# Side-chain substitutions in a minibinder against Gp37

The target is the Gp37 protein from Roseobacteraceae.

Target sequence: MPTKLKPTHLEKIEAGIVATLKEHLGSDCLIDLFPDRPGEFDMGKATKAVLVQYTGSTYAAPDGTRSGWQQRSPNFAIHLQLRTLGHTMRGTREVEQIRFALQAVRIEGAELRLVRDGIAEQDNDYWRYVIEVACTIPAVPRPQNAPAPLMTNFQIEGA

Starting minibinder: SKYYVVAVANEEQLKKGEYLYKIKVSEDELEAVLSSLKDDLPEDYIVYVYDENGRLVDAFESDEQ

Structure prediction before any mutation:
């Protein structure tokens, strides 16, 4: 069976966030999707990790003028993990680097916006922050058992 | 500026002035709408994009990319 599936728009945005972070953050930063098994995640030698996680969407009510389409705001949590190195690693600086990389950036036609950021946890070994970003895209319904009724008097120039 | 985004099952529907979807889209939302249509519509649809004067400015099939 073919093993490759065409990525959805949401998946392309997710991957685009990772790619954008890789473009703007230094090679000393481990940048990837949030791990399937977070308890087994290991930064190895990296002092910084930035992990991207789709956390869900909100949906507006269907728009009757747009064939039942809904506006959708997917939300992504950007997990920043910093290895504690005394006072030489500044969390505020690293949070701002992520903001500079992502704020108002257009990925796959969707403009990213910041939602919030905050410290998630801190222990002897790590500081953890979460930066939440979102965008707005359509949620386009799949055709049901048959196409929607057609209009017979529609005309478009150059068609 | 505004655009019209029209989805049809085939070119014959378009010739008859028929469509599956016809959506008026603002310039600032157009790119996201087209990206979603390219990625998320099932195969076998054709999308046409017209400017507010009715001039065709883009066309693609849902399974072309």
């Amino acid at each position: 069976m073919p093993t490759k599936l065409k990525p959805t728009h949401l998946e392309k945005i997710e991957a685009g966030i990772v790619a954008t972070l890789k473009e703007h953050l230094g090679s000393d930063c481990l940048i990837d999707l949030f791990p399937d098994r977070p308890g087994e995640f290991d930064m190895g030698k990296a002092t910084k990790a930035v992990l991207v996680q789709y956390t869900g969407s909100t949906y507006a009510a269907p728009d009757g003028t747009r064939s039942g389409w809904q506006q959708r705001s997917p939300n992504f949590a950007i997990h920043l993990q910093l290895r504690t190195l005394g006072h030489t690693m500044r969390g505020t600086r690293e949070v701002e680097q992520i903001r500079f990389a992502l704020q108002a950036v257009r990925i796959e036609g969707a403009e990213l916006r910041l939602v919030r950021d905050g410290i998630a946890e801190q222990d002897n070994d790590y500081w953890r922050y979460v930066i939440e970003v979102a965008c707005t895209i359509p949620a386009v319904p799949r055709p049901q058992n048959a196409p929607a009724p057609l209009m017979t008097n529609f005309q478009i120039e150059g068609a | 500026s505004k655009y019209y985004v029209v989805a049809v099952a085939n070119e014959e529907q378009l010739k008859k002035g028929e469509y599956l979807y016809k959506i008026k889209v603002s310039e600032d939302e157009l790119e996201a709408v087209l990206s979603s249509l390219k990625d998320d519509l099932p195969e076998d649809y054709i999308v046409y994009v017209y400017d507010e004067n009715g001039r065709l400015v883009d066309a693609f099939e849902s399974d072309e990319q």

All structures and binding outcomes described here come from computation, and none has been measured.

## The second helix and the C-terminal tail

The first mutant changes binder Glu31 to His. The glutamate, in the second helix, forms a salt bridge with target Arg106 and rests against target Gly109. With this substitution, the binder ends up with poorer predicted binding. Histidine still meets Gly109, but the salt bridge disappears, as does a backbone hydrogen bond between that glycine and binder Ala32. A mostly neutral ring is probably a poorer partner for arginine. The starting design remains the incumbent, the best design so far, on which each mutant is built and against which it is judged.

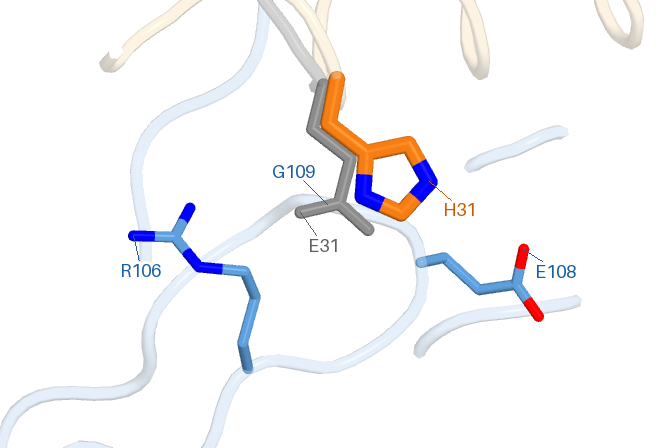
Glu31 to His beside target Arg106, Glu108 and Gly109, with the old side chain gray, the new one orange and target residues blue. Throughout, dashed lines are the polar contacts of just the one model drawn; a bond that most other predictions lack is treated as absent in the text.

At the binder's C terminus, Gln65 to Trp replaces a residue that only grazes target Lys6. Evaluating it suggests much poorer predicted binding. Tryptophan adds no firm contact, while the binder shifts and its Tyr21, Ala32 and Ser36 lose hydrogen bonds. The cost seems to arise from this wider displacement.

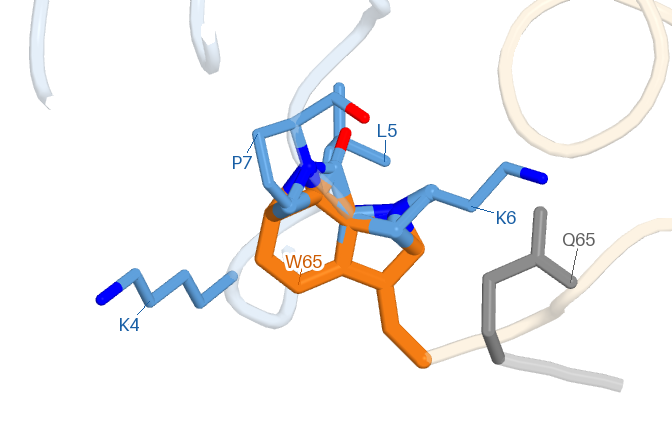
Gln65 to Trp near target Lys4, Leu5, Lys6 and Pro7, with the old binder laid onto the new pose.

The next mutant combines Lys16 to Arg, Glu31 to Asp and Leu41 to Asp. Glu31 pairs with target Arg106, whereas Lys16 only brushes target Thr152 and Leu41 skims target Val140 and Arg142. The combination appears detrimental to predicted binding. Asp31 preserves the salt bridge, but the binder moves and its Leu37 parts from target Val140. A new charge near that nonpolar patch may be unfavorable, although no single substitution can be blamed.

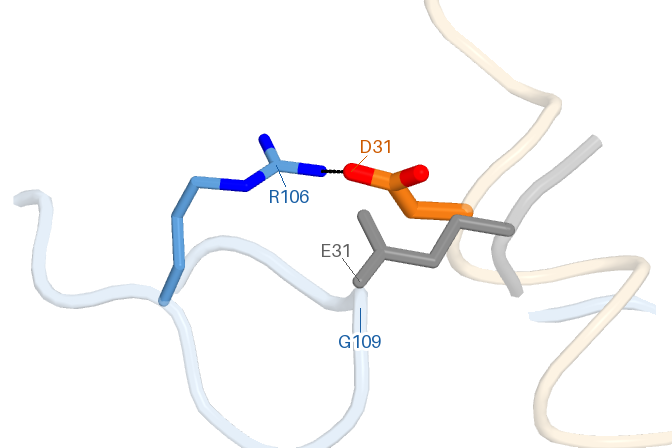
Glu31 to Asp with target Arg106 and Gly109.

## The flanking loops

Glu18 to Asp, Lys22 to Arg and Ser62 to Val are made together. The first two positions lie against target Leu150 and Phe154, respectively, and the backbone of the third hydrogen-bonds to target Lys6. The mutation is predicted to leave affinity about the same, and the incumbent stays. Asp18 now meets target Pro147, Arg22 grazes target Gln155, and binder Asp63 takes over the bond to Lys6, so gains and losses may roughly cancel.

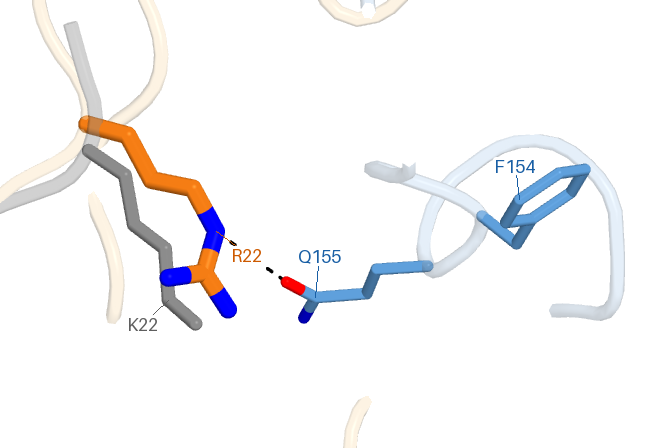
Lys22 to Arg with target Phe154 and Gln155.

Leu41 to Val alters the loop after the second helix, where leucine lightly touches target Val140 and Arg142. I would call this a heavy loss for predicted binding. The binder can no longer be placed reliably, so no contacts explain the result. Valine, which branches close to the backbone, may suit the loop's shape poorly.

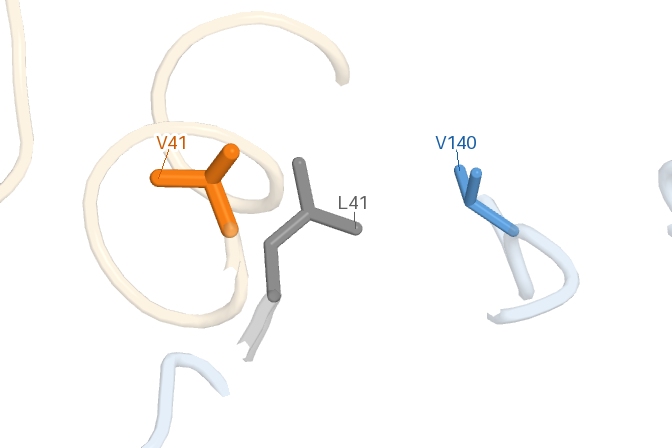
Leu41 to Val with target Val140.

Glu18 to Thr changes the loop residue that lies against target Leu150. Assuming the binder acquires it, the complex is expected to be more stable, and this mutant becomes the incumbent. Threonine has no lasting target contact, but the binder resettles and its Val33 reaches target Pro138. The benefit is probably indirect, coming through the altered placement.

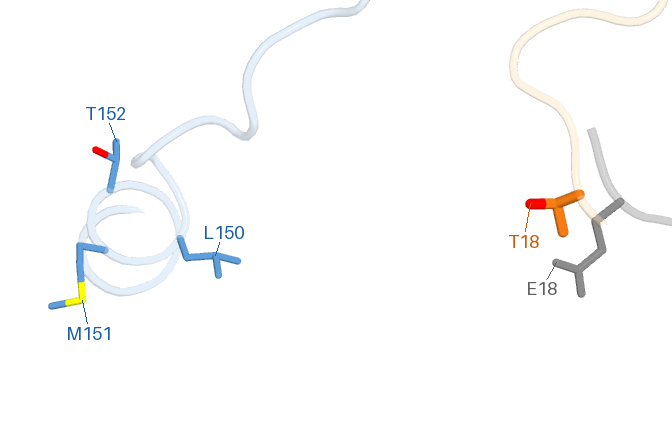
Glu18 to Thr with target Leu150, Met151 and Thr152.

Ser36 to Tyr, Leu41 to Gln and Asp63 to Glu follow as one mutant. Ser36 sits against target His9 and Pro138 and hydrogen-bonds to the histidine, while the Leu41 backbone and Asp63 now contact target Lys6. As for this combination, predicted binding ends up far worse. No dependable arrangement of the complex emerges. Tyrosine may be too large for the space serine occupies, but its effect is not isolated.

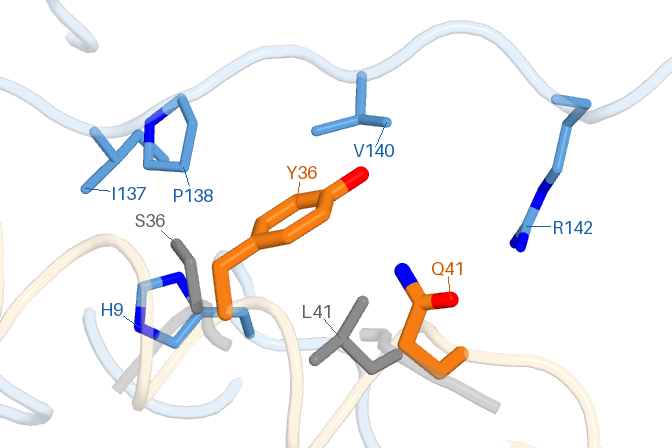
Ser36 to Tyr and Leu41 to Gln with target His9, Ile137, Pro138, Val140 and Arg142.

## The surface around target Trp69 and Val140

Leu37 to Met replaces a second-helix residue that nestles against target Trp69 and Val140. The calculation suggests much poorer binding. Methionine retains only Trp69, the binder shifts, and its Lys24 and Ala32 lose backbone hydrogen bonds to the target. Leucine's forked end probably spans the two nonpolar partners better than a flexible, unbranched chain.

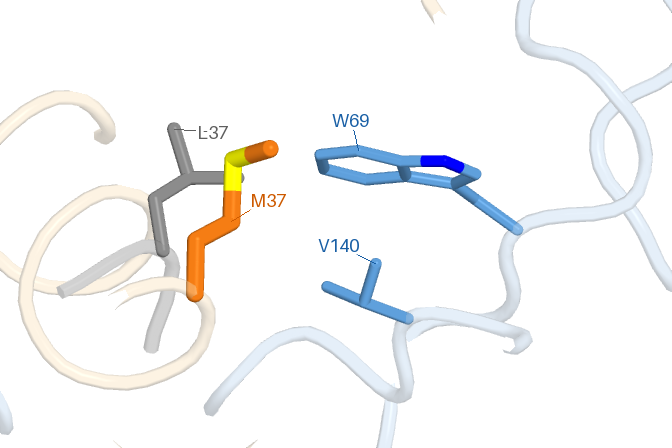
Leu37 to Met with target Trp69 and Val140.

In the second strand, Tyr21 to Ile replaces a residue that touches target Ser67, Trp69 and Val140 and hydrogen-bonds to the backbone of target Pro141. The substitution appears highly detrimental to modelled binding. Isoleucine only skims the first three and loses the hydrogen bond. Hydrophobicity alone seems insufficient without tyrosine's reach and hydroxyl.

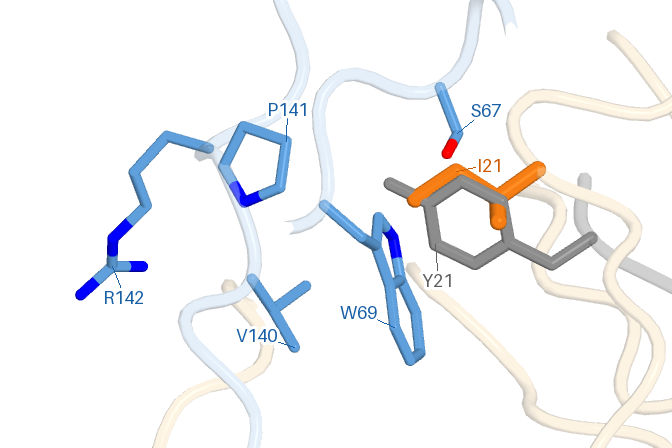
Tyr21 to Ile with target Ser67, Trp69, Val140, Pro141 and Arg142.

Leu41 to Gln is now made alone, at a position whose backbone bonds to target Lys6. The mutation compromises predicted affinity. Glutamine finds a hydrogen bond to the backbone of target Val140, but the binder moves and its Tyr21 loses hold of target Ser67, Val140 and Pro141. The new bond apparently does not repay that disruption.

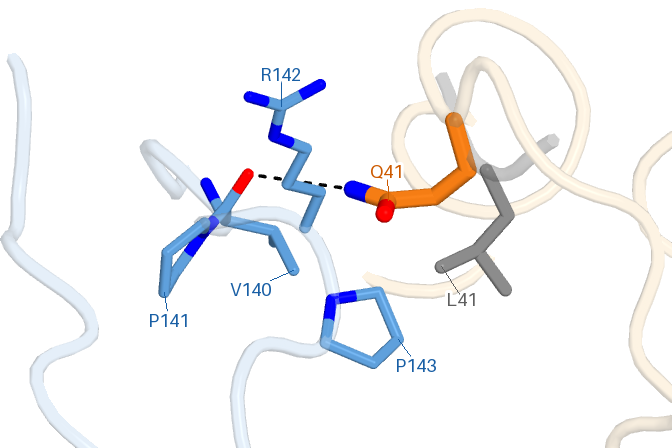
Leu41 to Gln with target Val140, Pro141, Arg142 and Pro143, the old binder superimposed on the new pose.

## The surface around target His9 and Glu108

The next mutant carries Leu20 to Ile, Ser35 to Pro and Asp39 to Thr. Leu20 touches target Pro143, Ser35 meets target His9 and bonds to the backbone of target Glu108, and Asp39 forms a salt bridge with target Lys12. I would count the set as a severe setback for predicted binding. No reliable complex is obtained. Proline lacks the amide hydrogen that a helix uses and is a plausible cause, though the other substitutions may contribute.

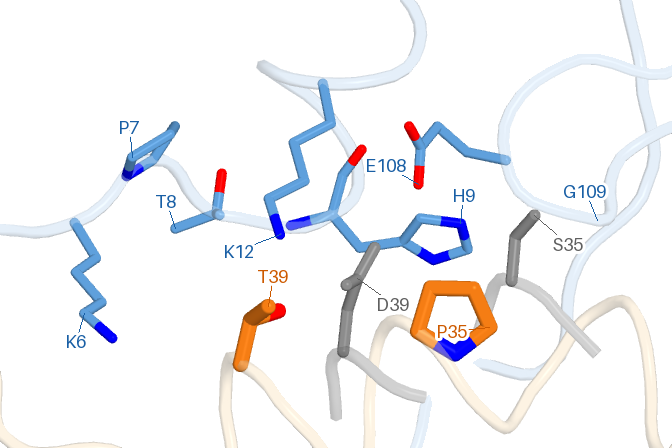
Asp39 to Thr and Ser35 to Pro among target residues including His9, Lys12 and Glu108.

Asp39 to Ser removes a carboxylate that pairs with target Lys12 and lies against target Thr8 and His9, close to the negative charge of target Glu108. If the binder takes on this substitution, the complex is predicted to be more stable, and the mutant becomes the incumbent. Serine keeps the packing and a backbone bond to target Lys6, and engages Lys12 through a hydrogen bond. Relief of repulsion from Glu108 probably outweighs the lost salt bridge.

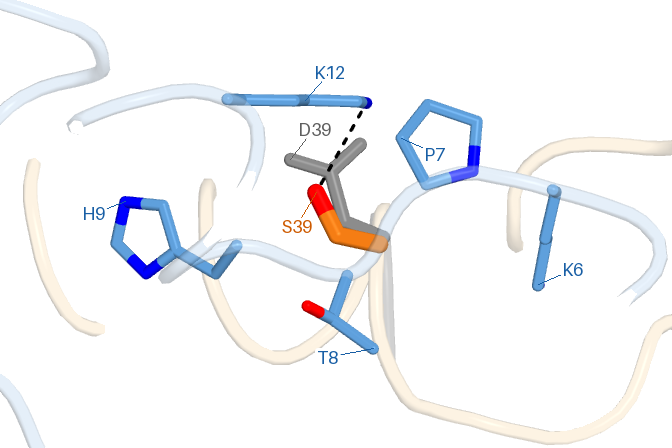
Asp39 to Ser with target Lys6, Pro7, Thr8, His9 and Lys12.

Ala32 to Val, Leu41 to Tyr and Tyr48 to Leu are introduced together. The backbones of Ala32 and Leu41 bond to target Gly109 and Lys6, respectively, and Tyr48, in the third strand, has no persistent target contact. Here the binder ends up with better predicted binding, and all three substitutions enter the incumbent. Val32 trades its backbone bond for packing against target Gly109, Ala110, Ile137 and Pro138. Tyr41 keeps the Lys6 bond, spreads over target Val140, Pro141 and Pro143, and hydrogen-bonds to the Pro141 backbone. Fuller coverage of nonpolar surface is a likely explanation, but the credit cannot be divided.

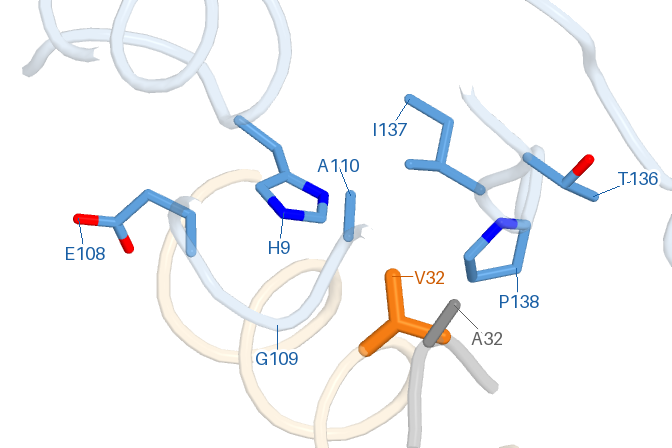
Ala32 to Val among target residues including Gly109, Ala110, Ile137 and Pro138.

Another mutant joins Leu20 to Tyr, Ser35 to Asn and Ser39 to Asp, at positions that contact target Pro143, Glu108 and Lys12, respectively. Its evaluation suggests far poorer predicted binding. Tyr20 and Asn35 keep their predecessors' contacts, while Asp39 recovers both the salt bridge and the proximity to Glu108. Binder Tyr21 also slips off target Trp69 and Val140. Renewed repulsion would agree with the earlier result at position 39, but need not account for the whole loss.

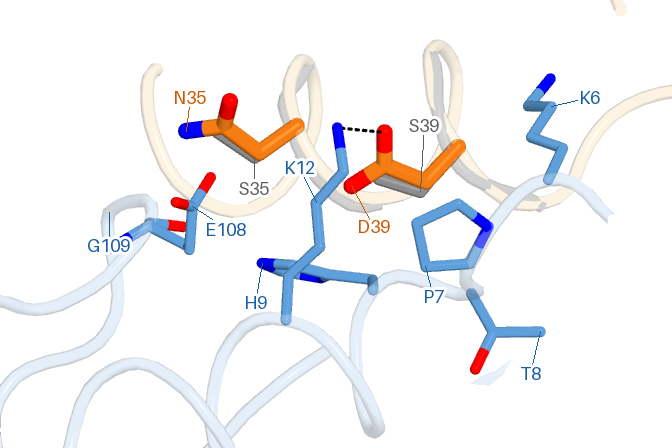
Ser39 to Asp and Ser35 to Asn among target residues including His9, Lys12 and Glu108.

Asp28 to Ser, Ser35 to Glu and Asp40 to Tyr all fall in the second helix. Asp28 grazes target Arg106, Ser35 bonds to the backbone of target Glu108, and Asp40 hydrogen-bonds to target His9 and Arg142. Together they appear strongly detrimental to computed binding. The hydrogen bonds at positions 35 and 40 vanish, Glu35 brings a like charge near Glu108, and the binder shifts, loosening its Tyr41. Repulsion and lost polar anchors probably both contribute.

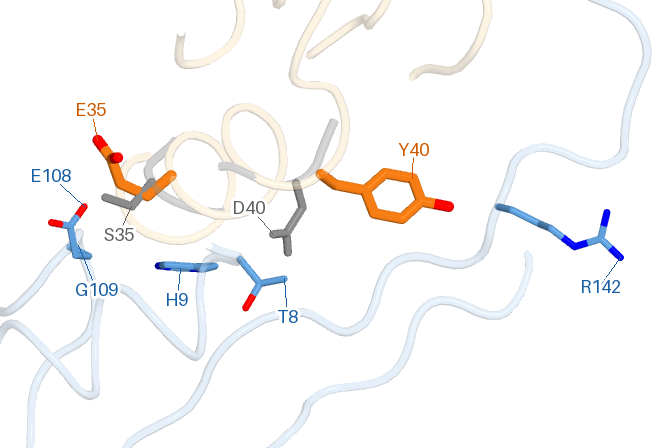
Ser35 to Glu and Asp40 to Tyr with target Thr8, His9, Glu108, Gly109 and Arg142.

Asp40 to Glu lengthens the side chain that bonds to the backbone of target His9. The mutation lowers predicted affinity. Glutamate preserves the hydrogen bonds and adds packing against target Thr8 and His9, yet binder Pro42 loses contact with target Arg142. The extra methylene may nudge the following loop out of place.

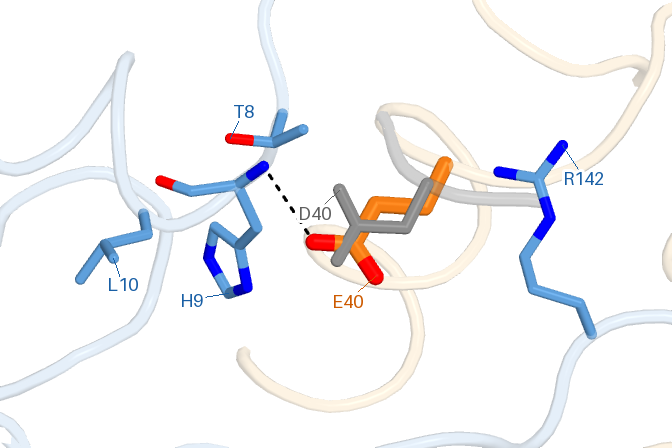
Asp40 to Glu with target Thr8, His9, Leu10 and Arg142.

## The nonpolar contacts and their periphery

Tyr21 to Val revisits the strand residue that now covers target Ser67, Trp69, Val140 and Pro141. I would call it a major loss for predicted binding. Valine merely brushes Ser67, and binder Leu37 also separates from Trp69. As with isoleucine, a short aliphatic group seems unable to replace the ring and its hydrogen bond.

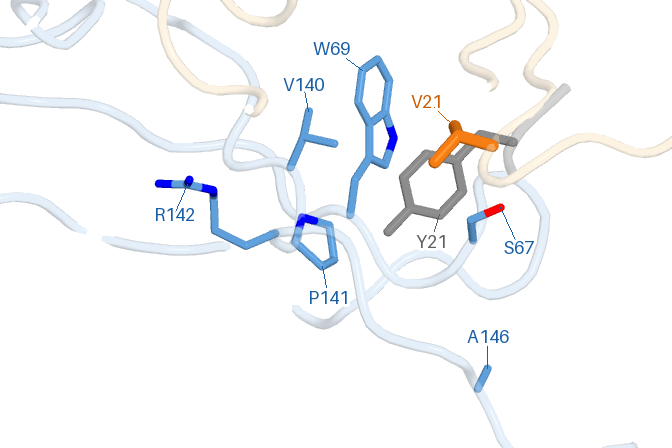
Tyr21 to Val among target residues including Ser67, Trp69, Val140 and Pro141.

Gln13 to Val affects a first-helix residue with no sustained target contact in the incumbent. Assuming the binder acquires it, the complex is expected to be less stable. Valine likewise stays clear of the target, so local contacts offer no explanation. The effect may pass through binder Tyr21, which gains a hydrogen bond to target Trp69 but loses its packing against target Val140 and its bond to target Pro141.

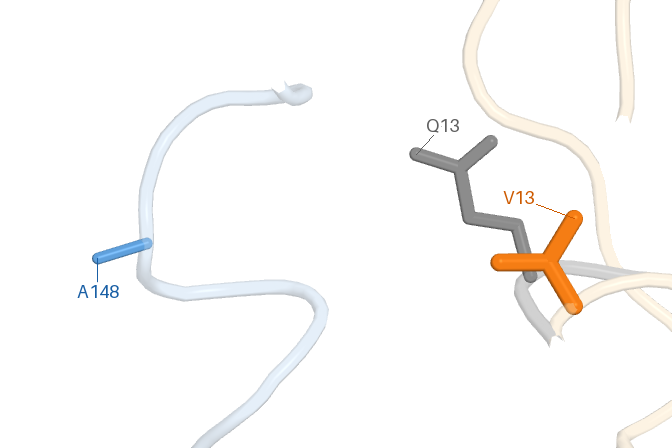
Gln13 to Val with target Ala148.

Val32 to Ile enlarges the residue seated against target Gly109, Ala110, Ile137 and Pro138. As for this mutant, predicted binding ends up far worse. Isoleucine has the same partners, but binder Tyr21 rearranges as in the previous mutant, and binder Ser35 loses its packing against target Glu108. The extra carbon may overfill a shallow site and unsettle the rest of the interface.

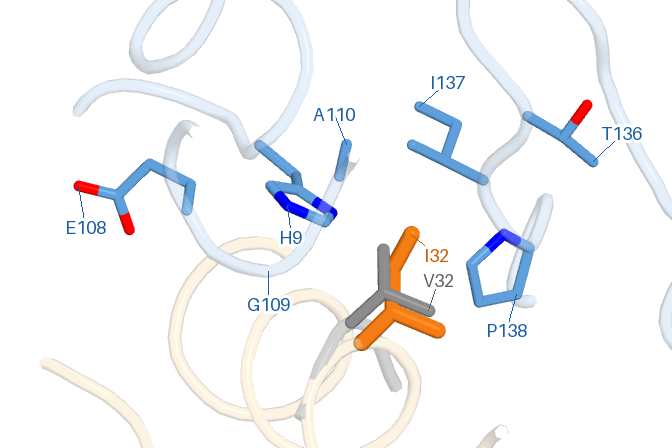
Val32 to Ile among target residues including Gly109, Ala110, Ile137 and Pro138.

## The interface as a whole

The best design carries Glu18 to Thr, Ala32 to Val, Asp39 to Ser, Leu41 to Tyr and Tyr48 to Leu. It is predicted to bind far better than the starting design, and its interface is modelled with confidence.

Final sequence: SKYYVVAVANEEQLKKGTYLYKIKVSEDELEVVLSSLKSDYPEDYIVLVYDENGRLVDAFESDEQ

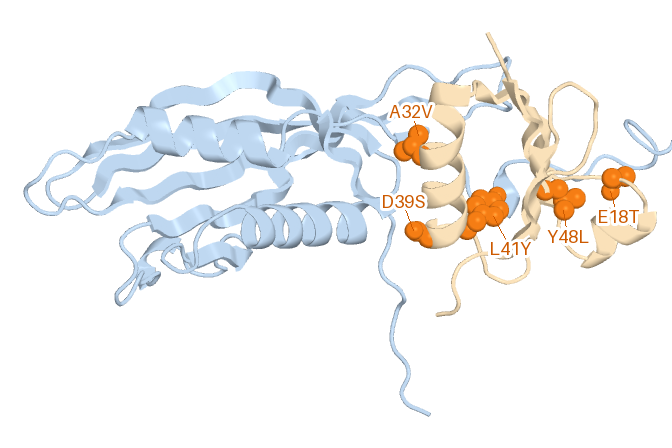
The final complex, with the target pale blue, the binder pale orange and the side chains that differ from the start as orange spheres.

The predictions favor closely fitted side chains over the target's nonpolar surface. Binder Tyr21 and Leu37 cover target Trp69 and Val140, with the tyrosine also bonding to the target backbone. Valine at binder position 32 and tyrosine at 41 extend the coverage, although their benefit is seen only in a joint substitution that includes Leu48. Near target His9, Lys12 and Glu108, the predictions favor short hydrogen-bonding residues: neutral serine at 39 and aspartate at 40. Binder Ser35 and Ser36, and the salt bridge from binder Glu29 to target Arg66, are retained but not tested individually.

The predictions disfavor short aliphatic residues at binder position 21, methionine at 37, valine or glutamine at 41, and even one extra carbon on Val32 or Asp40. They also argue against negative charge beside target Glu108, and against peripheral substitutions that draw binder Tyr21 away from target Val140 and Pro141.